Substitutions in a helical minibinder against a nucleotidyltransferase domain-containing protein

The target, a nucleotidyltransferase domain-containing protein from a Betaproteobacteria bacterium: MELISAKKKRGRPATGRAIPAAERARRYRARLRARGVRLKSVMRRDPVLEAVRFDPDTLLTPGEQDALRRFCAGFRRLARLPQRAAVFGSRARGGSDERSDLDVAVFLGTARDRDAESRLSALAEEAARRYRSGRYGIYLRPVPLYSRTDAAFAAAIGRDMETIWIAPK

The starting minibinder, 68 residues long: MPFDDMSPAEFRLYLSAQISRVADDLMARSGASNEADLSDPDYDALDRFAYRARKAYKAYRRADDERR

This is the structural model for those sequences.
């Protein structure tokens, strides 16, 4: 038989007994919902952010998904929108590599895009900064790709790619 | 929920749900509001679980391809 002490009236010190696990979980979920509501509000006003989609069966963690949303939302600050973005590489495939980077292919089309080449790394760093703690964290590594020059590379990674963003019309 | 009868797509969906559950459980137990607030050992546990899930999916898909 489990007994939970009755909560005392206001003005009386708490017993110091543990906040029930259910109460801690409710507080945590309330914080997540508040963050989710703010993100959804931004998504309704930002077609670039709204274009982020994850497969229902994605193997990305929630933090990786959030970092990727923030990264793709940053595309609106580029001079020209990329065509598509997809995660790939050993982290997406679940390899045993010590490498912690999450590789993100960013398809830029056919014309050379020096603006994207110079700015994608900074956008990735900004998007993932909150997910870096101590020696561990989420590190995004954008890889700009062009339709013709990188066609063989794109074909080689294609089986294990997960497309997460396609430019909005 | 027997793994032997799952398609690769069903198995991936199962693994996806497990990653989400592990992430949520670690954050709830520690009072963290997101992965960034996890201790290094808890983040490492989540990261290792996610890598193992991805590796398991790849192996499962490969085995299924070989039967076709």
């Amino acid at each position: 038989m489990e007994l939970i002490s009755a909560k005392k009236k206001r003005g009386r010190p708490a017993t110091g007994r543990a906040i029930p696990a259910a109460e801690r979980a409710r507080r945590y979920r309330a914080r997540l919902r508040a963050r989710g509501v703010r993100l959804k509000s931004v998504m309704r006003r930002d077609p670039v952010l709204e274009a982020v989609r994850f497969d229902p069966d994605t193997l990305l963690t929630p933090g990786e998904q959030d970092a990727l949303r923030r990264f793709c939302a940053g595309f609106r600050r580029l001079a020209r929108l990329p065509q598509r973005a997809a995660v790939f590489g050993s982290r997406a495939r679940g390899g045993s590599d010590e490498r912690s980077d999450l590789d993100v292919a960013v398809f830029l089309g056919t014309a050379r895009d020096r603006d994207a080449e110079s700015r994608l790394s900074a956008l990735a760093e900004e998007a993932a900064r909150r997910y870096r703690s101590g020696r561990y964290g989420i590190y995004l590594r954008p890889v700009p790709l062009y339709s013709r020059t990188d066609a063989a590379f794109a074909a080689a990674i294609g089986r294990d790619m997960e497309t997460i963003w396609i430019a909005p019309k | 929920m027997p793994f032997d009868d799952m398609s690769p797509a069903e198995f991936r969906l199962y693994l996806s749900a497990q990653i989400s559950r592990v992430a949520d459980d670690l954050m709830a137990r520690s009072g963290a509001s997101n992965e960034a607030d996890l201790s290094d050992p808890d983040y490492d546990a989540l990261d290792r679980f996610a890598y193992r899930a991805r590796k398991a999916y790849k192996a499962y898909r490969r085995a299924d391809d070989e039967r076709r």

The binder has two helices joined by a loop. Its first helix follows target residues Asp57 to Pro62, and its loop sits by target Gly63, Arg130 and Tyr131. Its second helix runs from target Tyr136, past Arg91 to Gly94, and on to Asp160. All structures and binding effects here are computed, not measured. Each candidate is compared with the parent sequence, the best design up to that point, and every substitution is in the binder.

The first candidate, p.Glu35Leu + p.Asp40Glu + p.Ala50Ile + p.Arg54Gly, is predicted to destabilize the complex severely, leaving no reliable binding mode. In the parent, loop residue Glu35 hydrogen-bonds to target Thr61 and the Gly63 backbone. On the second helix, Asp40 rests against target Tyr136, Ala50 grazes Thr61, and Arg54 pairs with Glu64 while bonding to the backbone of Leu59 and Arg91. Leucine and glycine cannot supply those polar side-chain interactions, and isoleucine adds bulk, but the blame cannot be assigned to any one change.

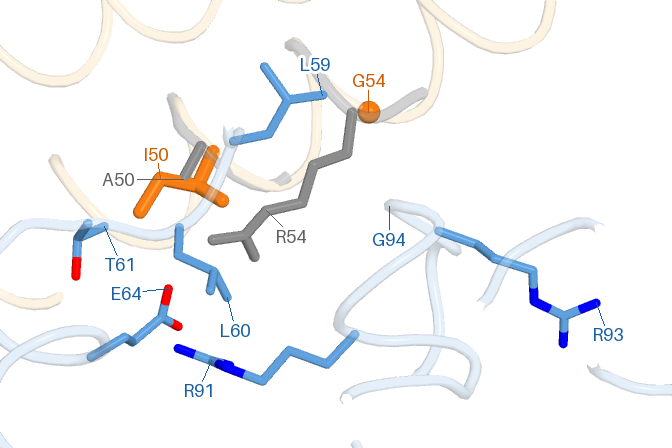
p.Arg54Gly and p.Ala50Ile on the parent's pose near target Leu59, Thr61, Glu64 and Arg91, with old side chains gray, new ones orange and target residues blue. Dashes in these pictures mark polar contacts in a single prediction; only those that persist from model to model count as bonds in the text.

With p.Ala23Gly, computed binding goes down. The methyl group of Ala23, on the first helix, lies against target Pro62, whereas glycine makes no lasting contact. Binder Arg12, Tyr43 and Tyr51 also lose interactions. Removing a small hydrophobic contact and making the helix more flexible could both contribute.

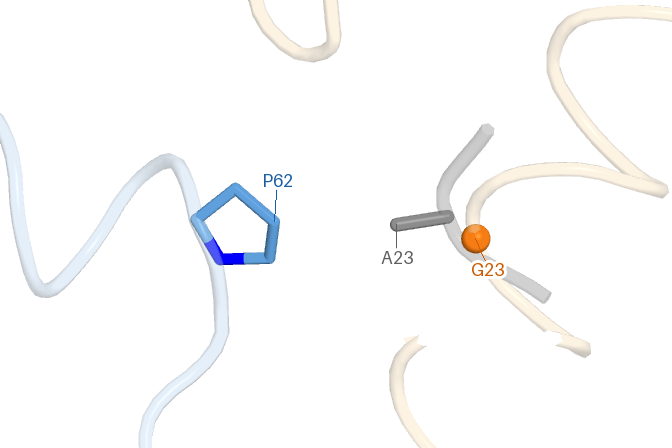
p.Ala23Gly beside target Pro62.

The p.Arg12His candidate is expected to be a much weaker binder and cannot be placed on the target with confidence. Arg12, early in the first helix, forms salt bridges with target Asp57 and Glu162 and lies along Leu59. Histidine is shorter and mostly neutral, so it probably serves this acidic patch poorly.

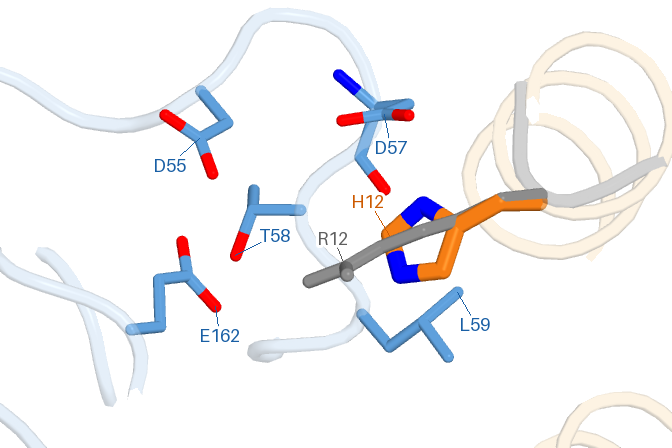
p.Arg12His on the parent's pose, with target Asp57, Leu59 and Glu162.

For p.Lys55Ser, computed binding is essentially unchanged. Lys55, on the second helix, only brushes target Arg93 and Gly94, while serine hydrogen-bonds to the Gly95 backbone. Binder Tyr51 meanwhile exchanges target Gly94 for Glu98. The new bond brings no evident net gain, and the parent stays.

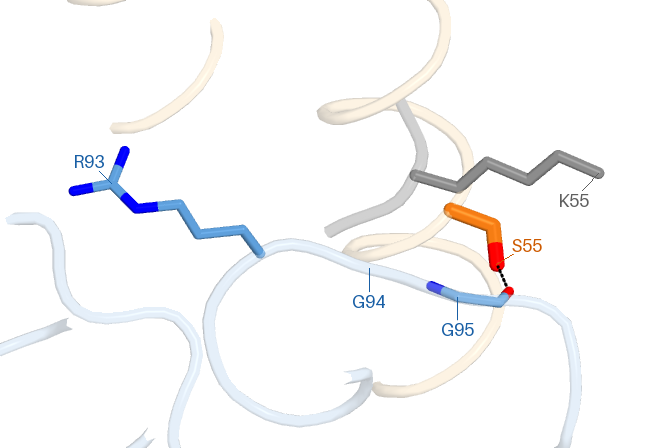
p.Lys55Ser near target Arg93, Gly94 and Gly95.

The substitution p.Tyr43Arg is predicted to stabilize the complex. Tyr43, near the start of the second helix, leans on target Tyr136 and Gly137. Arginine instead lies against target Tyr131 and hydrogen-bonds to its backbone, as well as to the backbone and side chain of Ser133. A long, flexible hydrogen-bond donor seems to suit this loop better than a ring does, even though binder Glu35 loses its bond to target Thr61. This becomes the parent sequence.

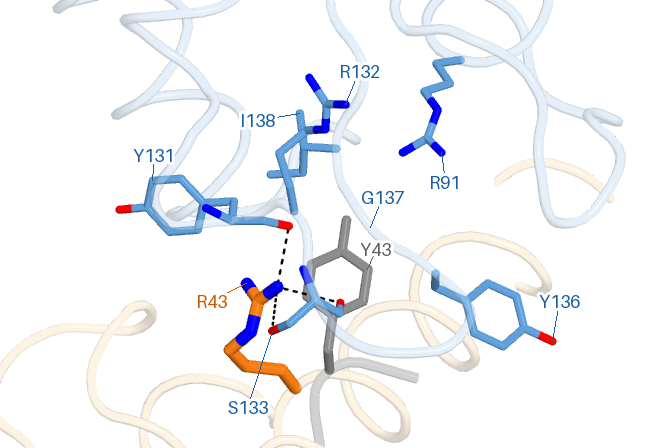
p.Tyr43Arg among target Tyr131, Ser133, Tyr136 and Gly137.

With p.Asp47Gly, computed binding goes up. Asp47, one helical turn further on, pairs with target Arg91 in the starting design, but in the current parent it only skims Thr61 and Tyr136. Glycine has just a faint contact with target Tyr136, yet the binder shifts and its Glu35 regains the bond to target Thr61. Removing an underused carboxylate may let the helix settle more comfortably. Gly47 is carried forward with Arg43.

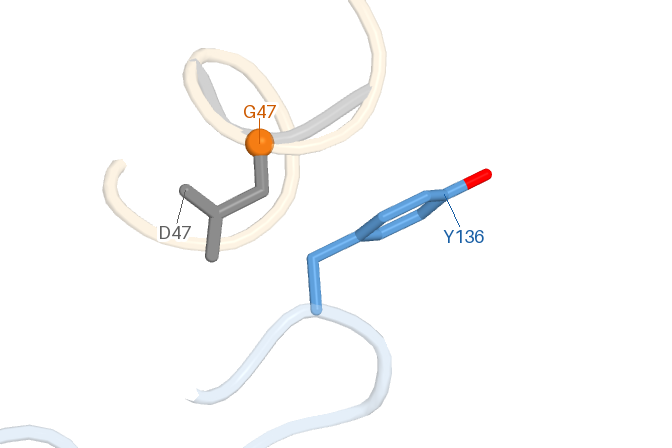
p.Asp47Gly near target Tyr136, with the old binder laid onto the new pose.

The combination p.Met1Ile + p.Ser20Trp + p.Arg43His + p.Arg61Asp is expected to be a weaker binder. Position 1 stays off the target, and Trp20 reaches target Pro62 and Gln65 where serine made no stable contact. His43 touches target Tyr131 but lacks arginine's bond to Ser133. Late in the second helix, Asp61 gives up the salt bridge to target Asp160. The pose shifts, and the polar losses plausibly outweigh the new packing, though their shares cannot be separated.

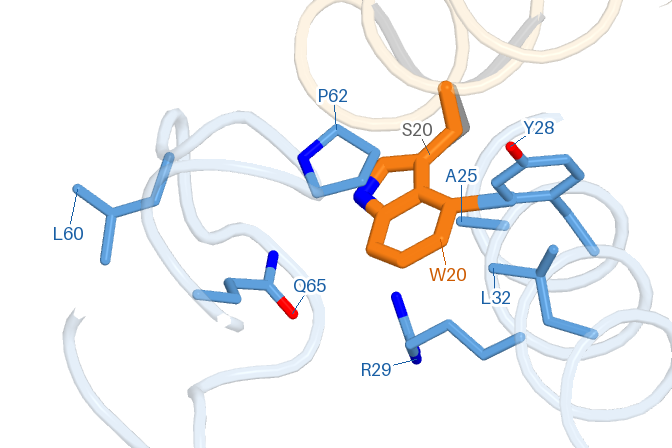
p.Ser20Trp near target Pro62 and Gln65, with the old binder laid onto the new pose.

The p.Glu10Gln substitution leaves computed binding about level. Neither side chain at this first-helix position engages the target, so its charge appears to matter little. The pose moves and binder Arg12 loses its salt bridge to target Glu162, with no clear penalty. The parent is retained.

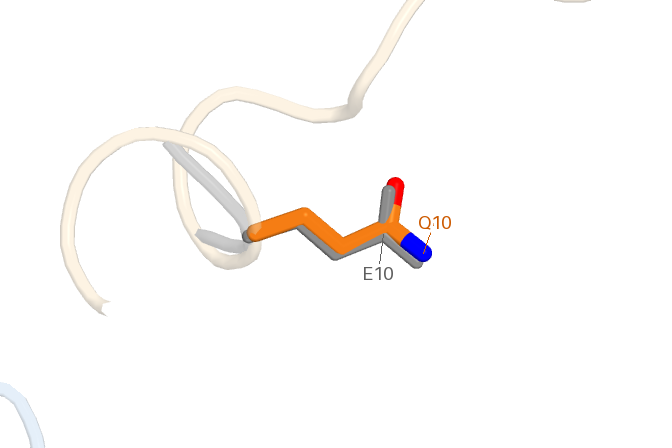
p.Glu10Gln, with no target residue close enough to be drawn.

For p.Ser16Ala, the predicted stability of the complex hardly changes. Ser16, on the first helix, touches target Asp57 and hydrogen-bonds to the Thr58 backbone, and alanine keeps only the Asp57 contact. As the pose adjusts, binder Asp40 and Tyr51 lose hydrogen bonds while Leu13 and Lys58 gain packing. The hydroxyl looks dispensable, but the parent keeps it.

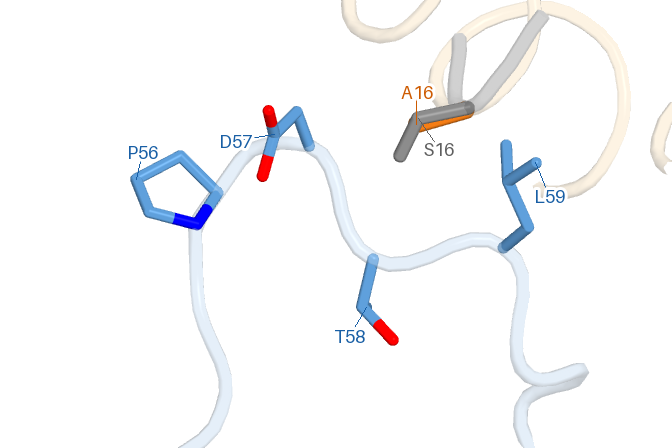
p.Ser16Ala beside target Asp57 and Thr58.

With p.Arg29Met, computed binding goes down sharply, and no dependable pose emerges. Arg29, at the end of the first helix, has only a glancing contact with target Met1, which does not explain so large an effect. Its charge might support the binder's own structure, but that is conjecture.

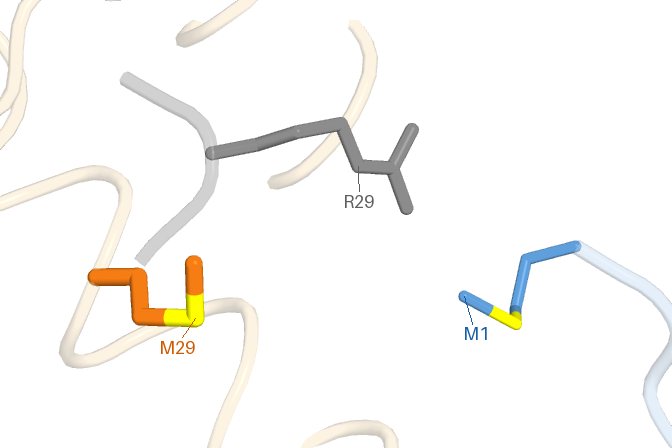
p.Arg29Met on the parent's pose, near target Met1.

The p.Asp44Gln candidate is expected to bind about as well as the parent. Asp44, on the second helix, rests against target Tyr136. The longer glutamine keeps that contact and adds hydrogen bonds to the backbone of target Ser133 and Tyr136, while the binder shifts and its Tyr51 leaves target Asp97. Exposed polar groups already bond to water, which may be why the additions yield so little. It is not adopted.

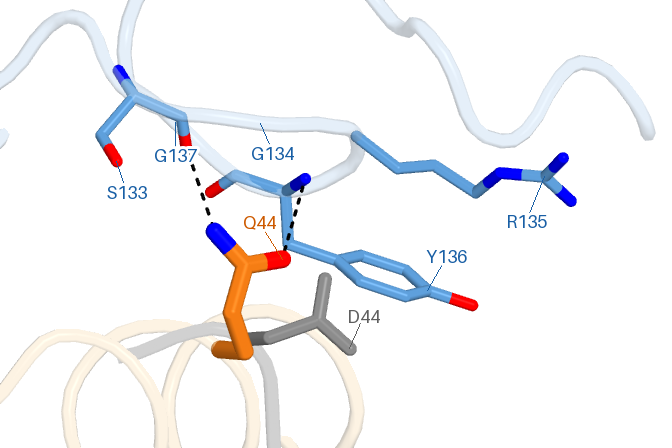
p.Asp44Gln with target Ser133 and Tyr136.

The substitution p.Glu35Tyr is predicted to be roughly neutral. Tyrosine gives up this loop position's hydrogen bonds to target Thr61 and Gly63, and lies across Pro62 and Gly63 in a shifted pose. Ring packing apparently makes up for the lost polar interactions. Glu35 remains in the parent.

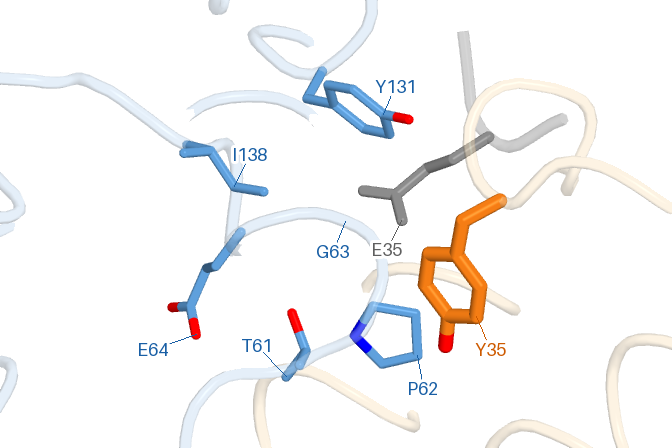
p.Glu35Tyr near target Thr61, Pro62, Gly63 and Tyr131.

Next door, p.Ala36Pro is predicted to destabilize the complex greatly, and the binder finds no convincing placement. Ala36 nestles against target Arg130 and Tyr131. Proline restricts the backbone and removes its amide hydrogen, so it may distort the loop that presents both this residue and Glu35.

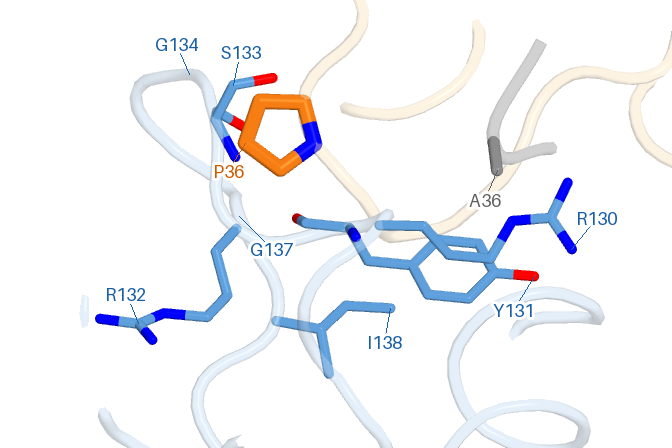
p.Ala36Pro on the parent's pose, by target Arg130 and Tyr131.

With p.Met1Gln + p.Arg12Lys + p.Arg48Glu + p.Lys58Phe, computed binding goes up. Position 1 again makes no lasting contact. Lys12 preserves the salt bridge to target Asp57 and the contact with Leu59, though not the links to Glu162 and the Asp57 backbone. On the second helix, Glu48 touches target Tyr136 as arginine did. Lys58 sat close to the like-charged target Arg93, whereas Phe58 lies against both Arg93 and Asp160. Trading repulsion for aromatic packing is an attractive explanation, but the pose also shifts and no substitution is tested alone. All four enter the parent sequence.

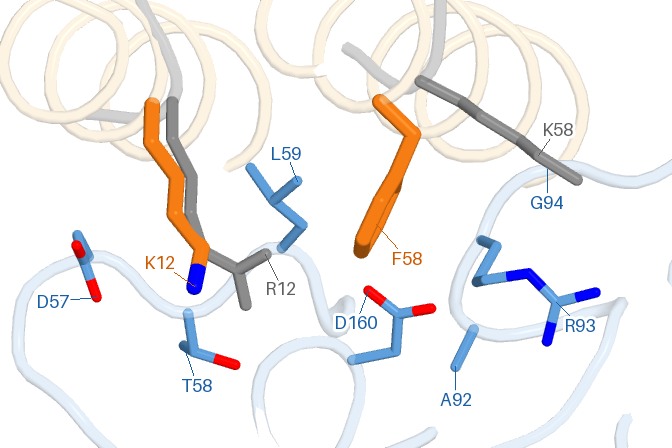
p.Arg12Lys and p.Lys58Phe with target Asp57, Leu59, Arg93 and Asp160.

The p.Arg61Tyr candidate is expected to be a weaker binder. Arg61 forms a salt bridge with target Asp160 and, despite their shared charge, lies along Arg159 and bonds to its backbone. Tyrosine hydrogen-bonds to target Arg159 but cannot form the salt bridge. Binder Phe58 also loses target Asp160, and binder Asp65 loses its pairing with target Arg159, suggesting that this end of the helix loosens.

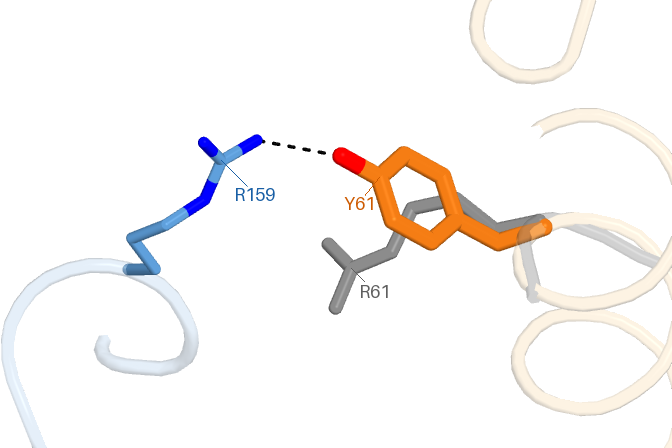
p.Arg61Tyr beside target Arg159, with the old binder laid onto the new pose.

At the same position, p.Arg61Trp is predicted to destabilize the complex. The indole rests against target Arg159 with neither the backbone bond nor the Asp160 salt bridge, and binder Asn34 loses a bond to target Tyr131. Aspartate, tyrosine and tryptophan all forfeit the pairing with target Asp160, which points to positive charge as the useful feature here.

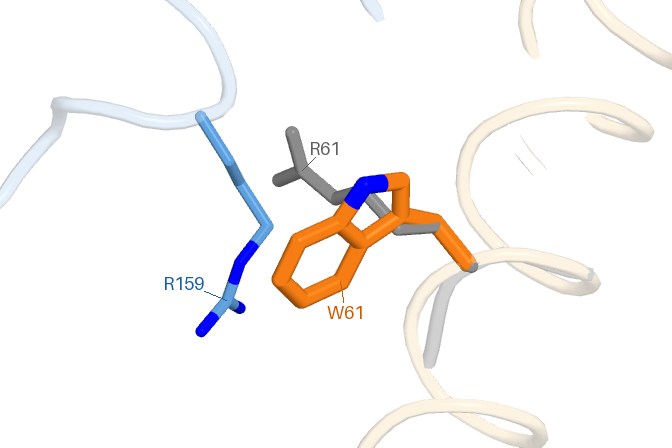
p.Arg61Trp beside target Arg159, with the old binder laid onto the new pose.

For p.Ser16Gln + p.Asp40Tyr + p.Leu46Pro + p.Tyr51Glu, computed binding goes down. Gln16 touches target Asp57 and Thr58 without serine's backbone bond, while Tyr40 keeps the bond to target Ser133 and adds others to the backbone of Ser133 and Gly134. Pro46 largely withdraws from target Thr61, which leucine covered. Glu51 bonds to target Ser96 but abandons tyrosine's broad contact with Gly94, Gly95, Glu98 and Tyr136. Binder Glu35 also loses much of its hold. A proline within the helix and the missing ring are both reasonable suspects, though neither is isolated.

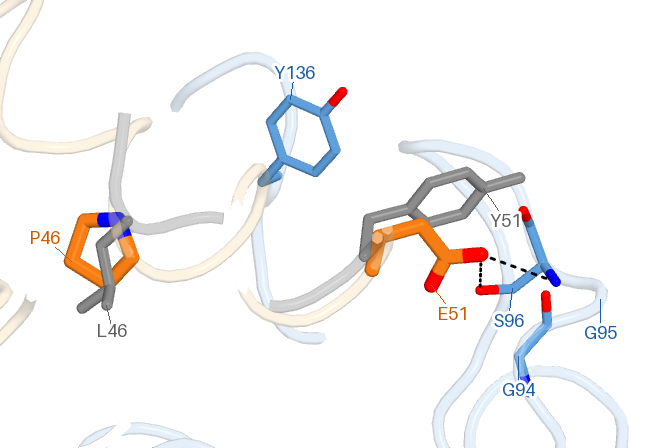
p.Tyr51Glu and p.Leu46Pro with target Gly94, Gly95, Ser96 and Tyr136, the old binder laid onto the new pose.

The single change p.Ala50Leu is expected to make a far weaker binder. Ala50 lightly touches target Leu59 and Thr61. Leucine makes fuller contact with Thr61, but binder Ile19 and Leu46 both lose theirs, and binder Glu35 leaves target Tyr131. The larger side chain probably acts as a wedge, holding its neighbors off the surface. The first candidate, with isoleucine here, fits that reading without proving it.

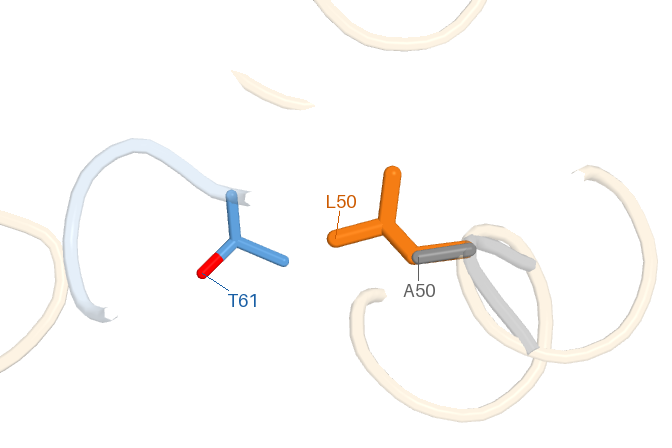
p.Ala50Leu against target Thr61, with the old binder laid onto the new pose.

With p.Tyr51Trp, computed binding stays much the same. Tryptophan reproduces tyrosine's contacts with target Gly94, Gly95, Glu98 and Tyr136, including the hydrogen bond to the Gly95 backbone. Either ring seems able to cover this glycine-rich stretch while donating a hydrogen bond, and the parent keeps Tyr51.

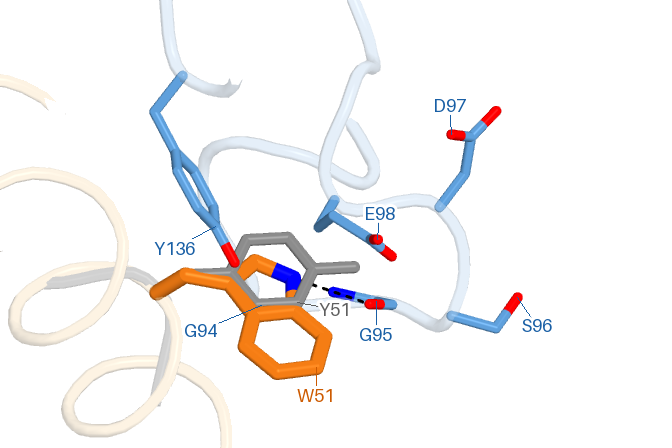
p.Tyr51Trp with target Gly94, Gly95, Glu98 and Tyr136.

The best design overall carries p.Met1Gln + p.Arg12Lys + p.Tyr43Arg + p.Asp47Gly + p.Arg48Glu + p.Lys58Phe. It is expected to be a much stronger binder than the starting design, and its interface is modelled with confidence.

Its sequence: QPFDDMSPAEFKLYLSAQISRVADDLMARSGASNEADLSDPDRDALGEFAYRARKAYFAYRRADDERR

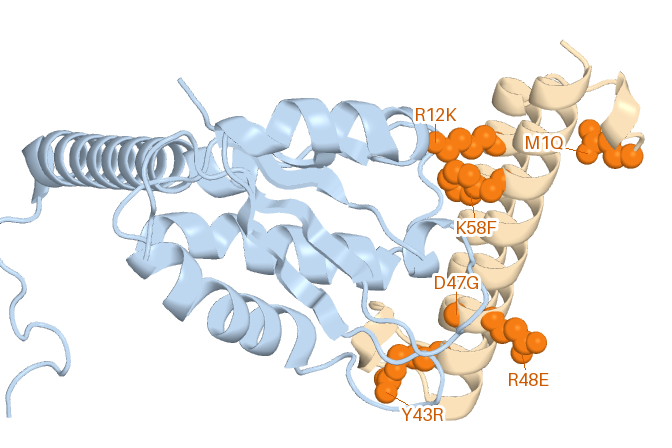
The whole final complex, with the target pale blue, the binder pale orange and side chains that differ from the start as orange spheres.

The predictions favor a binder with long, positively charged side chains facing the target's acidic groups: lysine or arginine at position 12 for target Asp57, and arginine at 61 for target Asp160. Binder Arg54 links target Glu64 to the nearby backbone, although it is never changed alone. At position 43 they favor arginine, which donates hydrogen bonds to the target loop around Ser133. Tyrosine or tryptophan at 51 suits target Gly94 and Gly95, and phenylalanine at 58 appears to suit target Arg93, with the caveat that it arrives alongside other changes.

Around target Leu59 to Pro62, the predictions favor a close fit, with binder Ile19, Ala23 and Leu46 providing the packing and small residues, Gly47 and Ala50, leaving room. Binder positions 10, 16, 35, 44 and 55 accept the single replacements tried, and extra hydrogen bonds at 44 or 55 bring no computed benefit. The changes to avoid are bulk at 50, glycine at 23, histidine at 12, an aromatic ring in place of Arg61, proline at 36 and probably 46, and methionine at 29, whose predicted cost the contacts leave unexplained.